Biochemist: The target is a Roadblock/LC7 domain-containing protein from a Myxococcales bacterium: MGATRRLKTMRAILQKIVEETPGARGAIIMGYDGIVIERYKARGSEDFDIDTVVTEFSFRFTELRKAAESLDLGTATDIVLKMERGTMLFRGLTEEFFIVMVLGHSGQMGRGRWKLRQAVPELRAEF

The starting minibinder is: SILIEVILFFNFGSGSSERSAERLAEALVQFLEDEDAEVDLQIYINASRSIADFPNEFAEYLREAAEENGLNIRLDVYIEYDDH

Predicted starting complex, target first:
């Protein structure tokens, strides 16, 4: 199974969850080391530098995940950062990669979280 | 000051509720990086009924630890038990 086909499948899944989440600006799969695997930007958000925005928070998300694992709190961690200008929905995908959906200030957070949760098994199958 | 909402979702296993609360409070300090912000912190815990007291004890210790670490937070903890 070719790497290019897996990337196209990942992009299609990202496109689906972004287009099905009103107010979503994009979604990105990134390694905790900052390497981007794939991304999709919503129509009208082509100028949004999702890579930079998510990278600035990736180290903070990593530290909270490590704390949860080192403290026997459990294994999976969802993190939502909600500010006046927008919302960032973080969810771990593998031990090395995570997915983030970014919403504008009017974005549908509940829908976004639901779509991310449903997409994780499909995305994990591509690793 | 700035108002920030942080929402965390955990699947809980067994552990030390006080120690876990203290370590999480310390990690939250690092996460906020000395921002002068009021933080609405919501924590959603999914747990087995076999550990019924642990999530509530954790919440109590977390409130204490957050105050001790100088976090300017409003803390809500929501616990949902898997029932199969």
């Amino acid at each position: 199974m070719g790497a290019t086909r897996r990337l196209k499948t990942m992009r299609a899944i990202l496109q689906k969850i972004v287009e099905e989440t009103p107010g979503a600006r994009g979604a990105i799969i990134m390694g905790y080391d900052g390497i981007v695997i794939e991304r999709y930007k919503a129509r009208g958000s082509e100028d949004f530098d999702i890579d930079t925005v998510v990278t600035e928070f990736s180290f903070r998300f990593t530290e909270l995940r490590k704390a949860a694992e080192s403290l026997d709190l459990g294994t999976a961690t969802d993190i939502v950062l909600k500010m006046e200008r927008g919302t960032m929905l973080f969810r771990g995908l593998t031990e090395e990669f995570f997915i983030v959906m970014v919403l504008g200030h009017s974005g549908q957070m509940g829908r976004g979280r639901w779509k991310l949760r449903q997409a994780v098994p499909e995305l994990r199958a591509e690793f | 000051s700035i108002l920030i909402e942080v929402i965390l979702f955990f699947n809980f296993g067994s552990g030390s509720s006080e120690r876990s609360a203290e370590r999480l409070a310390e990690a939250l300090v690092q996460f906020l990086e000395d921002e002068d912000a009021e933080v609405d912190l919501q924590i959603y815990i999914n747990a087995s009924r076999s550990i019924a007291d642990f999530p509530n004890e954790f919440a109590e210790y977390l409130r204490e630890a957050a105050e001790e670490n100088g976090l300017n937070i409003r803390l809500d903890v929501y616990i949902e038990y898997d029932d199969h």

Structural biologist: All structures and binding effects here are computed, and none is measured.

Biochemist: What does F10->E do in the binder's first strand?

Structural biologist: It underperforms in silico. F10 rests against the target's A68, whereas the glutamate design has no reliable pose. A charge probably suits this nonpolar spot poorly.

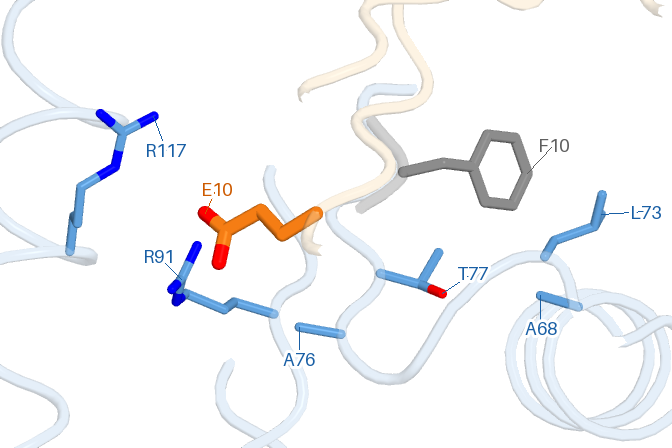
F10->E overlaid on the earlier pose near A68 and L73, with the old side chain gray, the new one orange and target residues blue. In every panel, a dashed line is a polar contact in that particular model; the description keeps to bonds found in a majority of the models.

Biochemist: And I4->W, earlier in that strand?

Structural biologist: It ties with the parent sequence. Isoleucine only grazes the target, while tryptophan reaches its F57, L81 and M83. Losses elsewhere, including binder E5's salt bridge to target K82, may offset that packing.

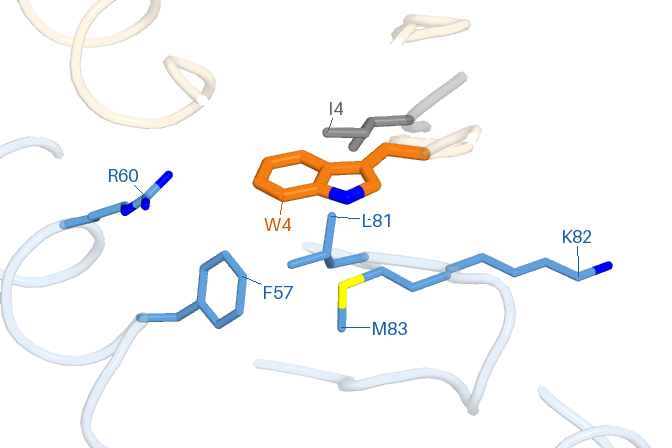
I4->W with target F57, L81 and M83.

Biochemist: What about F12->I/G13->K, where the strand becomes a loop?

Structural biologist: Performance is about unchanged. Isoleucine keeps phenylalanine's contact with target L73, but lysine loses glycine's backbone hydrogen bond to it and finds no lasting partner.

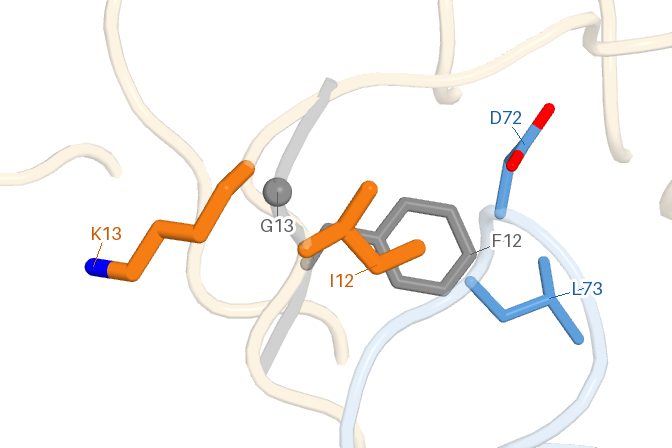
F12->I/G13->K beside target D72 and L73.

Biochemist: How does F58->W fare in the second helix?

Structural biologist: It comes out level. Either ring lies against target L73, and extra bulk brings no evident benefit.

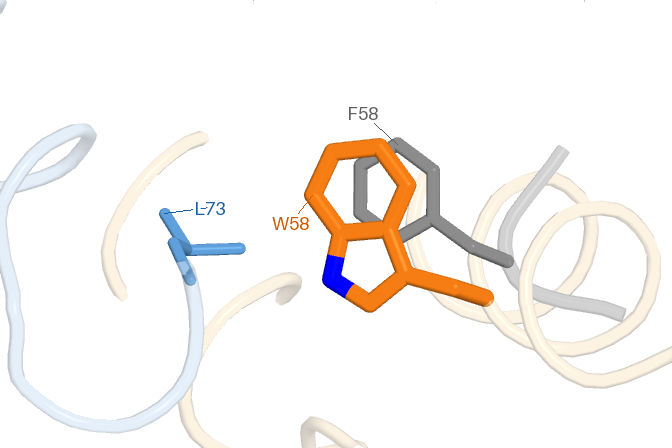
F58->W with target L73.

Biochemist: And F58->L?

Structural biologist: Another tie. The smaller leucine loses steady contact with target L73, so that contact seems dispensable, though new salt bridges from binder D34 and E35 to target R60 may compensate.

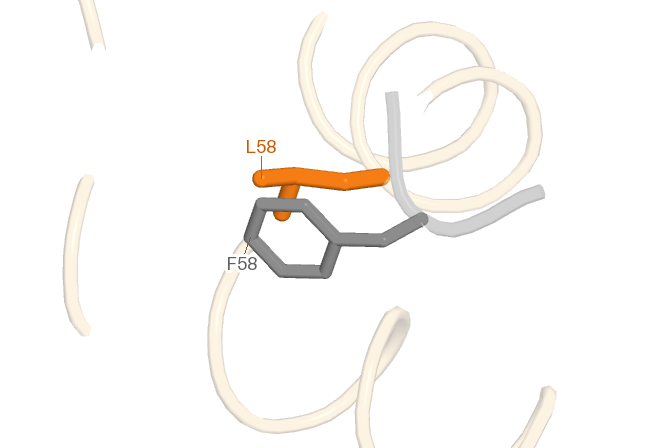
F58->L with the old binder overlaid on the new pose and no target residue near enough to draw.

Biochemist: What does I7->W do in the first strand?

Structural biologist: It makes no clear difference. Both residues form a backbone hydrogen bond with target V80 and touch V80 and M109. Such strand pairing uses main-chain atoms, which may explain the tolerance.

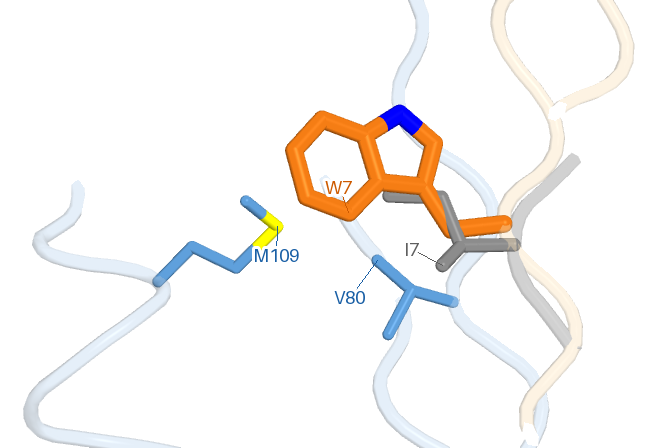
I7->W with target V80 and M109.

Biochemist: What happens with G13->K/F58->L?

Structural biologist: This design outperforms in silico and becomes the parent sequence. K13 keeps the backbone bond to target L73 and adds contact with G74, while L58 gives up L73. F58->L alone is neutral, which points toward the lysine or the combination, but G13->K is never seen alone.

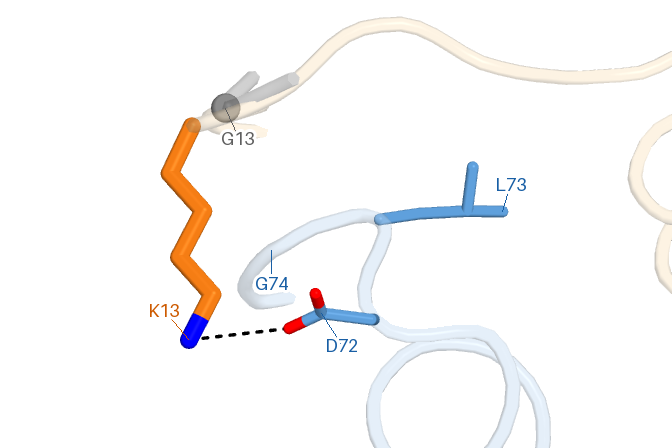
G13->K with target D72, L73 and G74.

Biochemist: Back in the strand, what about F9->K?

Structural biologist: It underperforms in silico. The backbone bonds to target T77 and D78 survive, as does packing against D78, but the ring's contact with target R113 disappears. An aromatic face can lie against arginine, whereas lysine would probably be repelled.

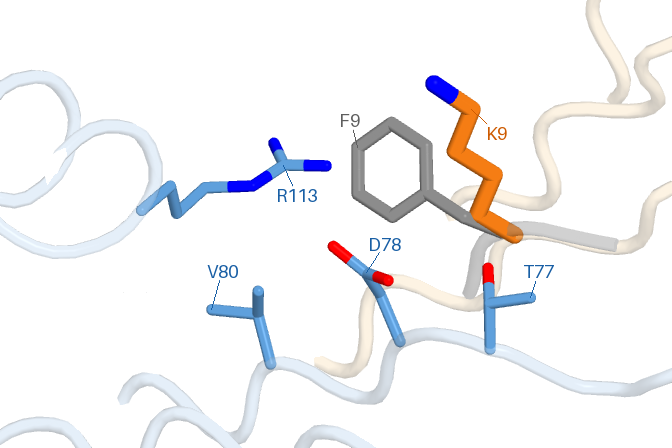
F9->K with target T77, D78 and R113.

Biochemist: And its neighbor, L8->Y?

Structural biologist: That underperforms by a wide margin in silico. Leucine nestles against target L64 and I79, and with tyrosine no dependable pose emerges. The site may be too tight or too nonpolar for a ring carrying a hydroxyl.

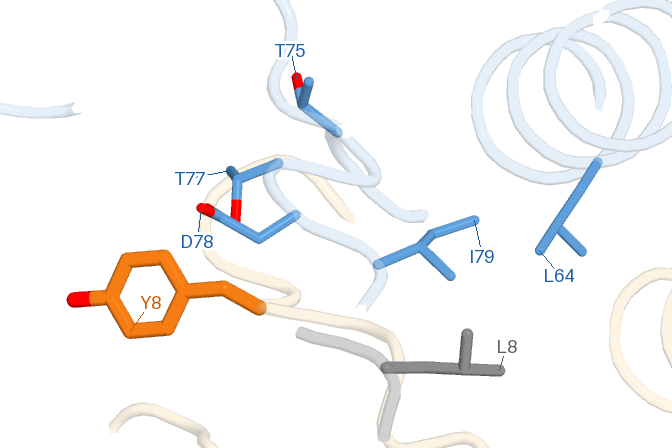
L8->Y overlaid on the earlier pose near target L64 and I79.

Biochemist: How does L8->R/Q30->R do?

Structural biologist: It also underperforms heavily in silico, with no trustworthy pose. Q30, in the first helix, only brushes target R60. Putting a charge in L8's hydrophobic site is the likelier problem, although the two effects cannot be separated.

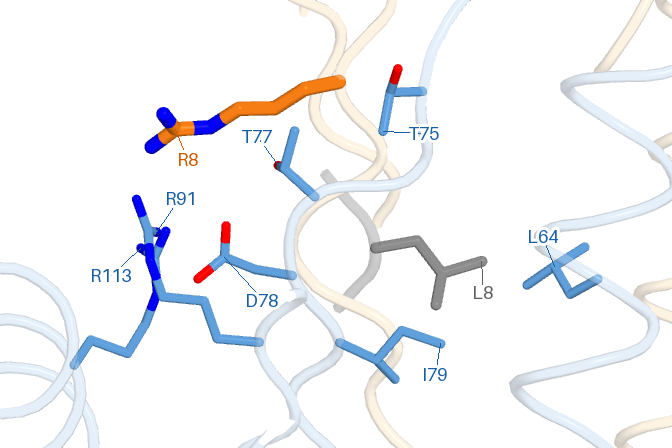
L8->R overlaid on the earlier pose near target L64 and I79.

Biochemist: What about E5->Q in the strand?

Structural biologist: It matches the parent sequence. Both residues pack against target K82 and bond to its backbone. This parent shows no salt bridge there, so removing the charge presumably costs little.

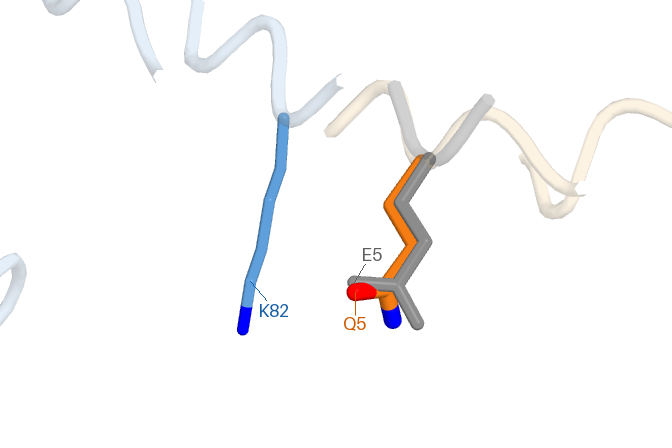
E5->Q with target K82.

Biochemist: And F12->M, at the strand's end?

Structural biologist: It outperforms in silico and is carried forward. Methionine still touches target L73, while binder F10 gains contacts with target L73, G74 and T75. The flexible side chain may give that ring room to settle.

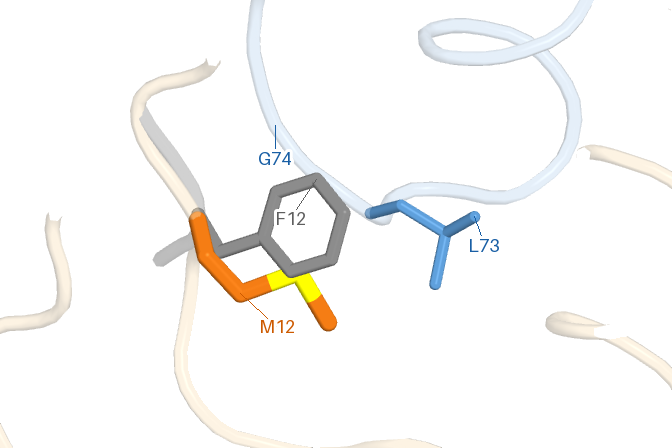
F12->M with target L73 and G74.

Biochemist: What does the strand pair I7->F/F9->V do?

Structural biologist: In silico, it underperforms badly. F7 reaches target D78 and R113, formerly F9's partners, but loses the backbone bond to V80. V9 merely skims target T75 and A76, and the backbone bonds from binder positions 9 and 11 vanish. The strand seems to slip out of register, though neither mutation can be blamed alone.

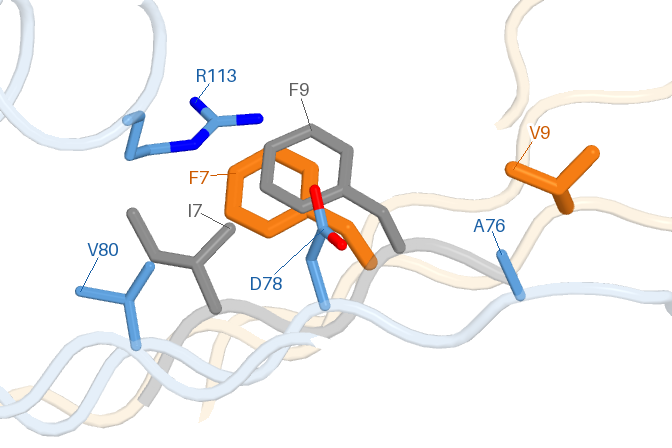
I7->F/F9->V with the old binder overlaid on the new pose, near target A76, D78, V80 and R113.

Biochemist: How about F10->Y?

Structural biologist: It underperforms sharply in silico. Tyrosine keeps phenylalanine's contacts with target A68, G74, T75 and A76, but loses L73. That hardly explains so large a drop. As with glutamate, a polar group may be unwelcome here.

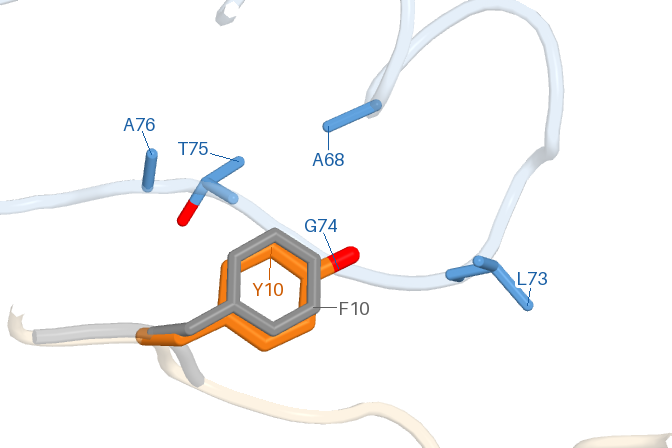
F10->Y with target A68 and L73 through A76.

Biochemist: And I4->T?

Structural biologist: It outperforms by a large margin in silico, giving a new parent sequence. Where isoleucine hardly meets the target, threonine bonds to the backbone of target K82 through both its main chain and its hydroxyl. Binder L3 also gains target F57, and E5 regains its salt bridge to K82. Since tryptophan's packing brings no gain here, extending the hydrogen bonding is probably what helps.

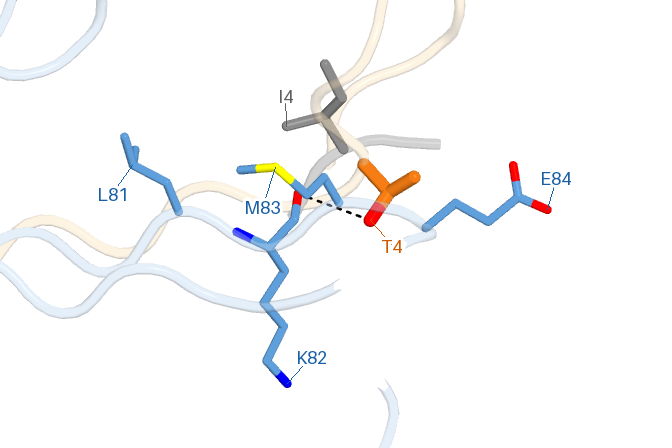
I4->T with target L81, K82 and M83.

Biochemist: What about L3->D, in the loop just before it?

Structural biologist: The design underperforms severely in silico. Leucine leans on target F57, whereas aspartate sits near the target's negatively charged E84, and both bonds from binder T4 to target K82 are lost. Repulsion and lost packing plausibly peel this end away.

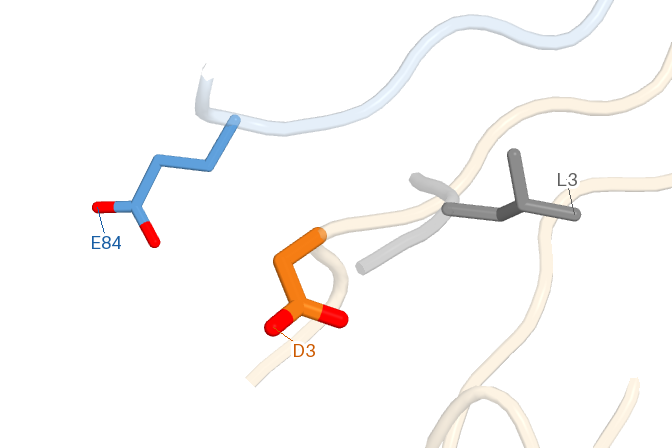
L3->D with the old binder overlaid on the new pose, near target E84.

Biochemist: And S14->N, in the loop after the strand?

Structural biologist: Performance holds about steady. Serine scarcely reaches target L73 and asparagine makes no stable contact, so this position seems peripheral.

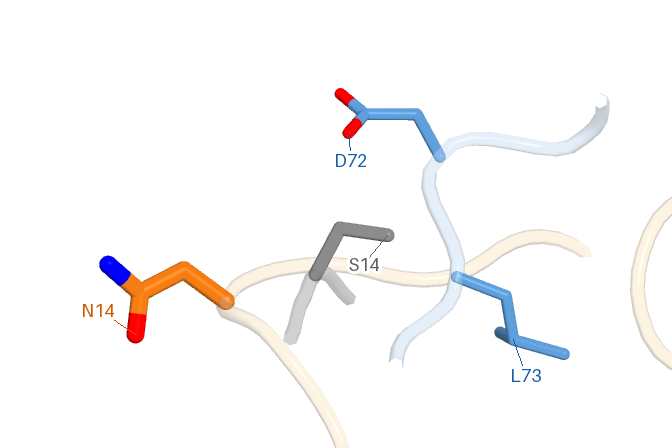
S14->N near target D72 and L73.

Biochemist: Which design is best overall?

Structural biologist: The one carrying I4->T/F12->M/G13->K/F58->L. It far outperforms the start in silico, and its interface is confidently predicted.

Its sequence is: SILTEVILFFNMKSGSSERSAERLAEALVQFLEDEDAEVDLQIYINASRSIADFPNELAEYLREAAEENGLNIRLDVYIEYDDH

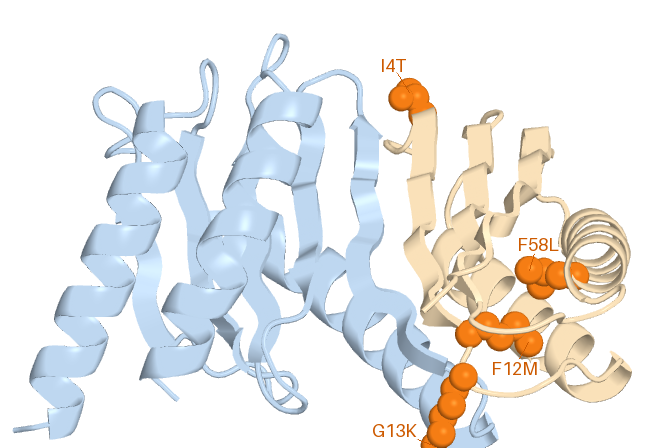
The final complex, with the target pale blue, the binder pale orange and the changed side chains as orange spheres.

Biochemist: So what does this target want from a binder?

Structural biologist: The predictions favor a strand paired with the target's edge from T75 to K82, held by backbone bonds from binder positions 4, 5, 7, 9 and 11. At one end, they favor hydrophobic L3 against target F57 and a small hydrogen-bonding threonine at position 4. At the other, they favor flexible M12 against target L73, with K13 bonding to that residue's backbone and, in the final model, forming a salt bridge with target D72.

In between, the preferred side chains are leucine at 8 against target L64 and I79, phenylalanine at 9 against R113, and phenylalanine at 10 against A68 and L73. The binder's first helix adds packing, with L28 and F31 covering target L64.

Positions 5, 14 and 58 tolerate the substitutions tried, and position 7 accepts tryptophan. The predictions argue against charges at 3, 9, 10 and probably 8, tyrosine at 8 or 10, and changes that disturb the strand pairing.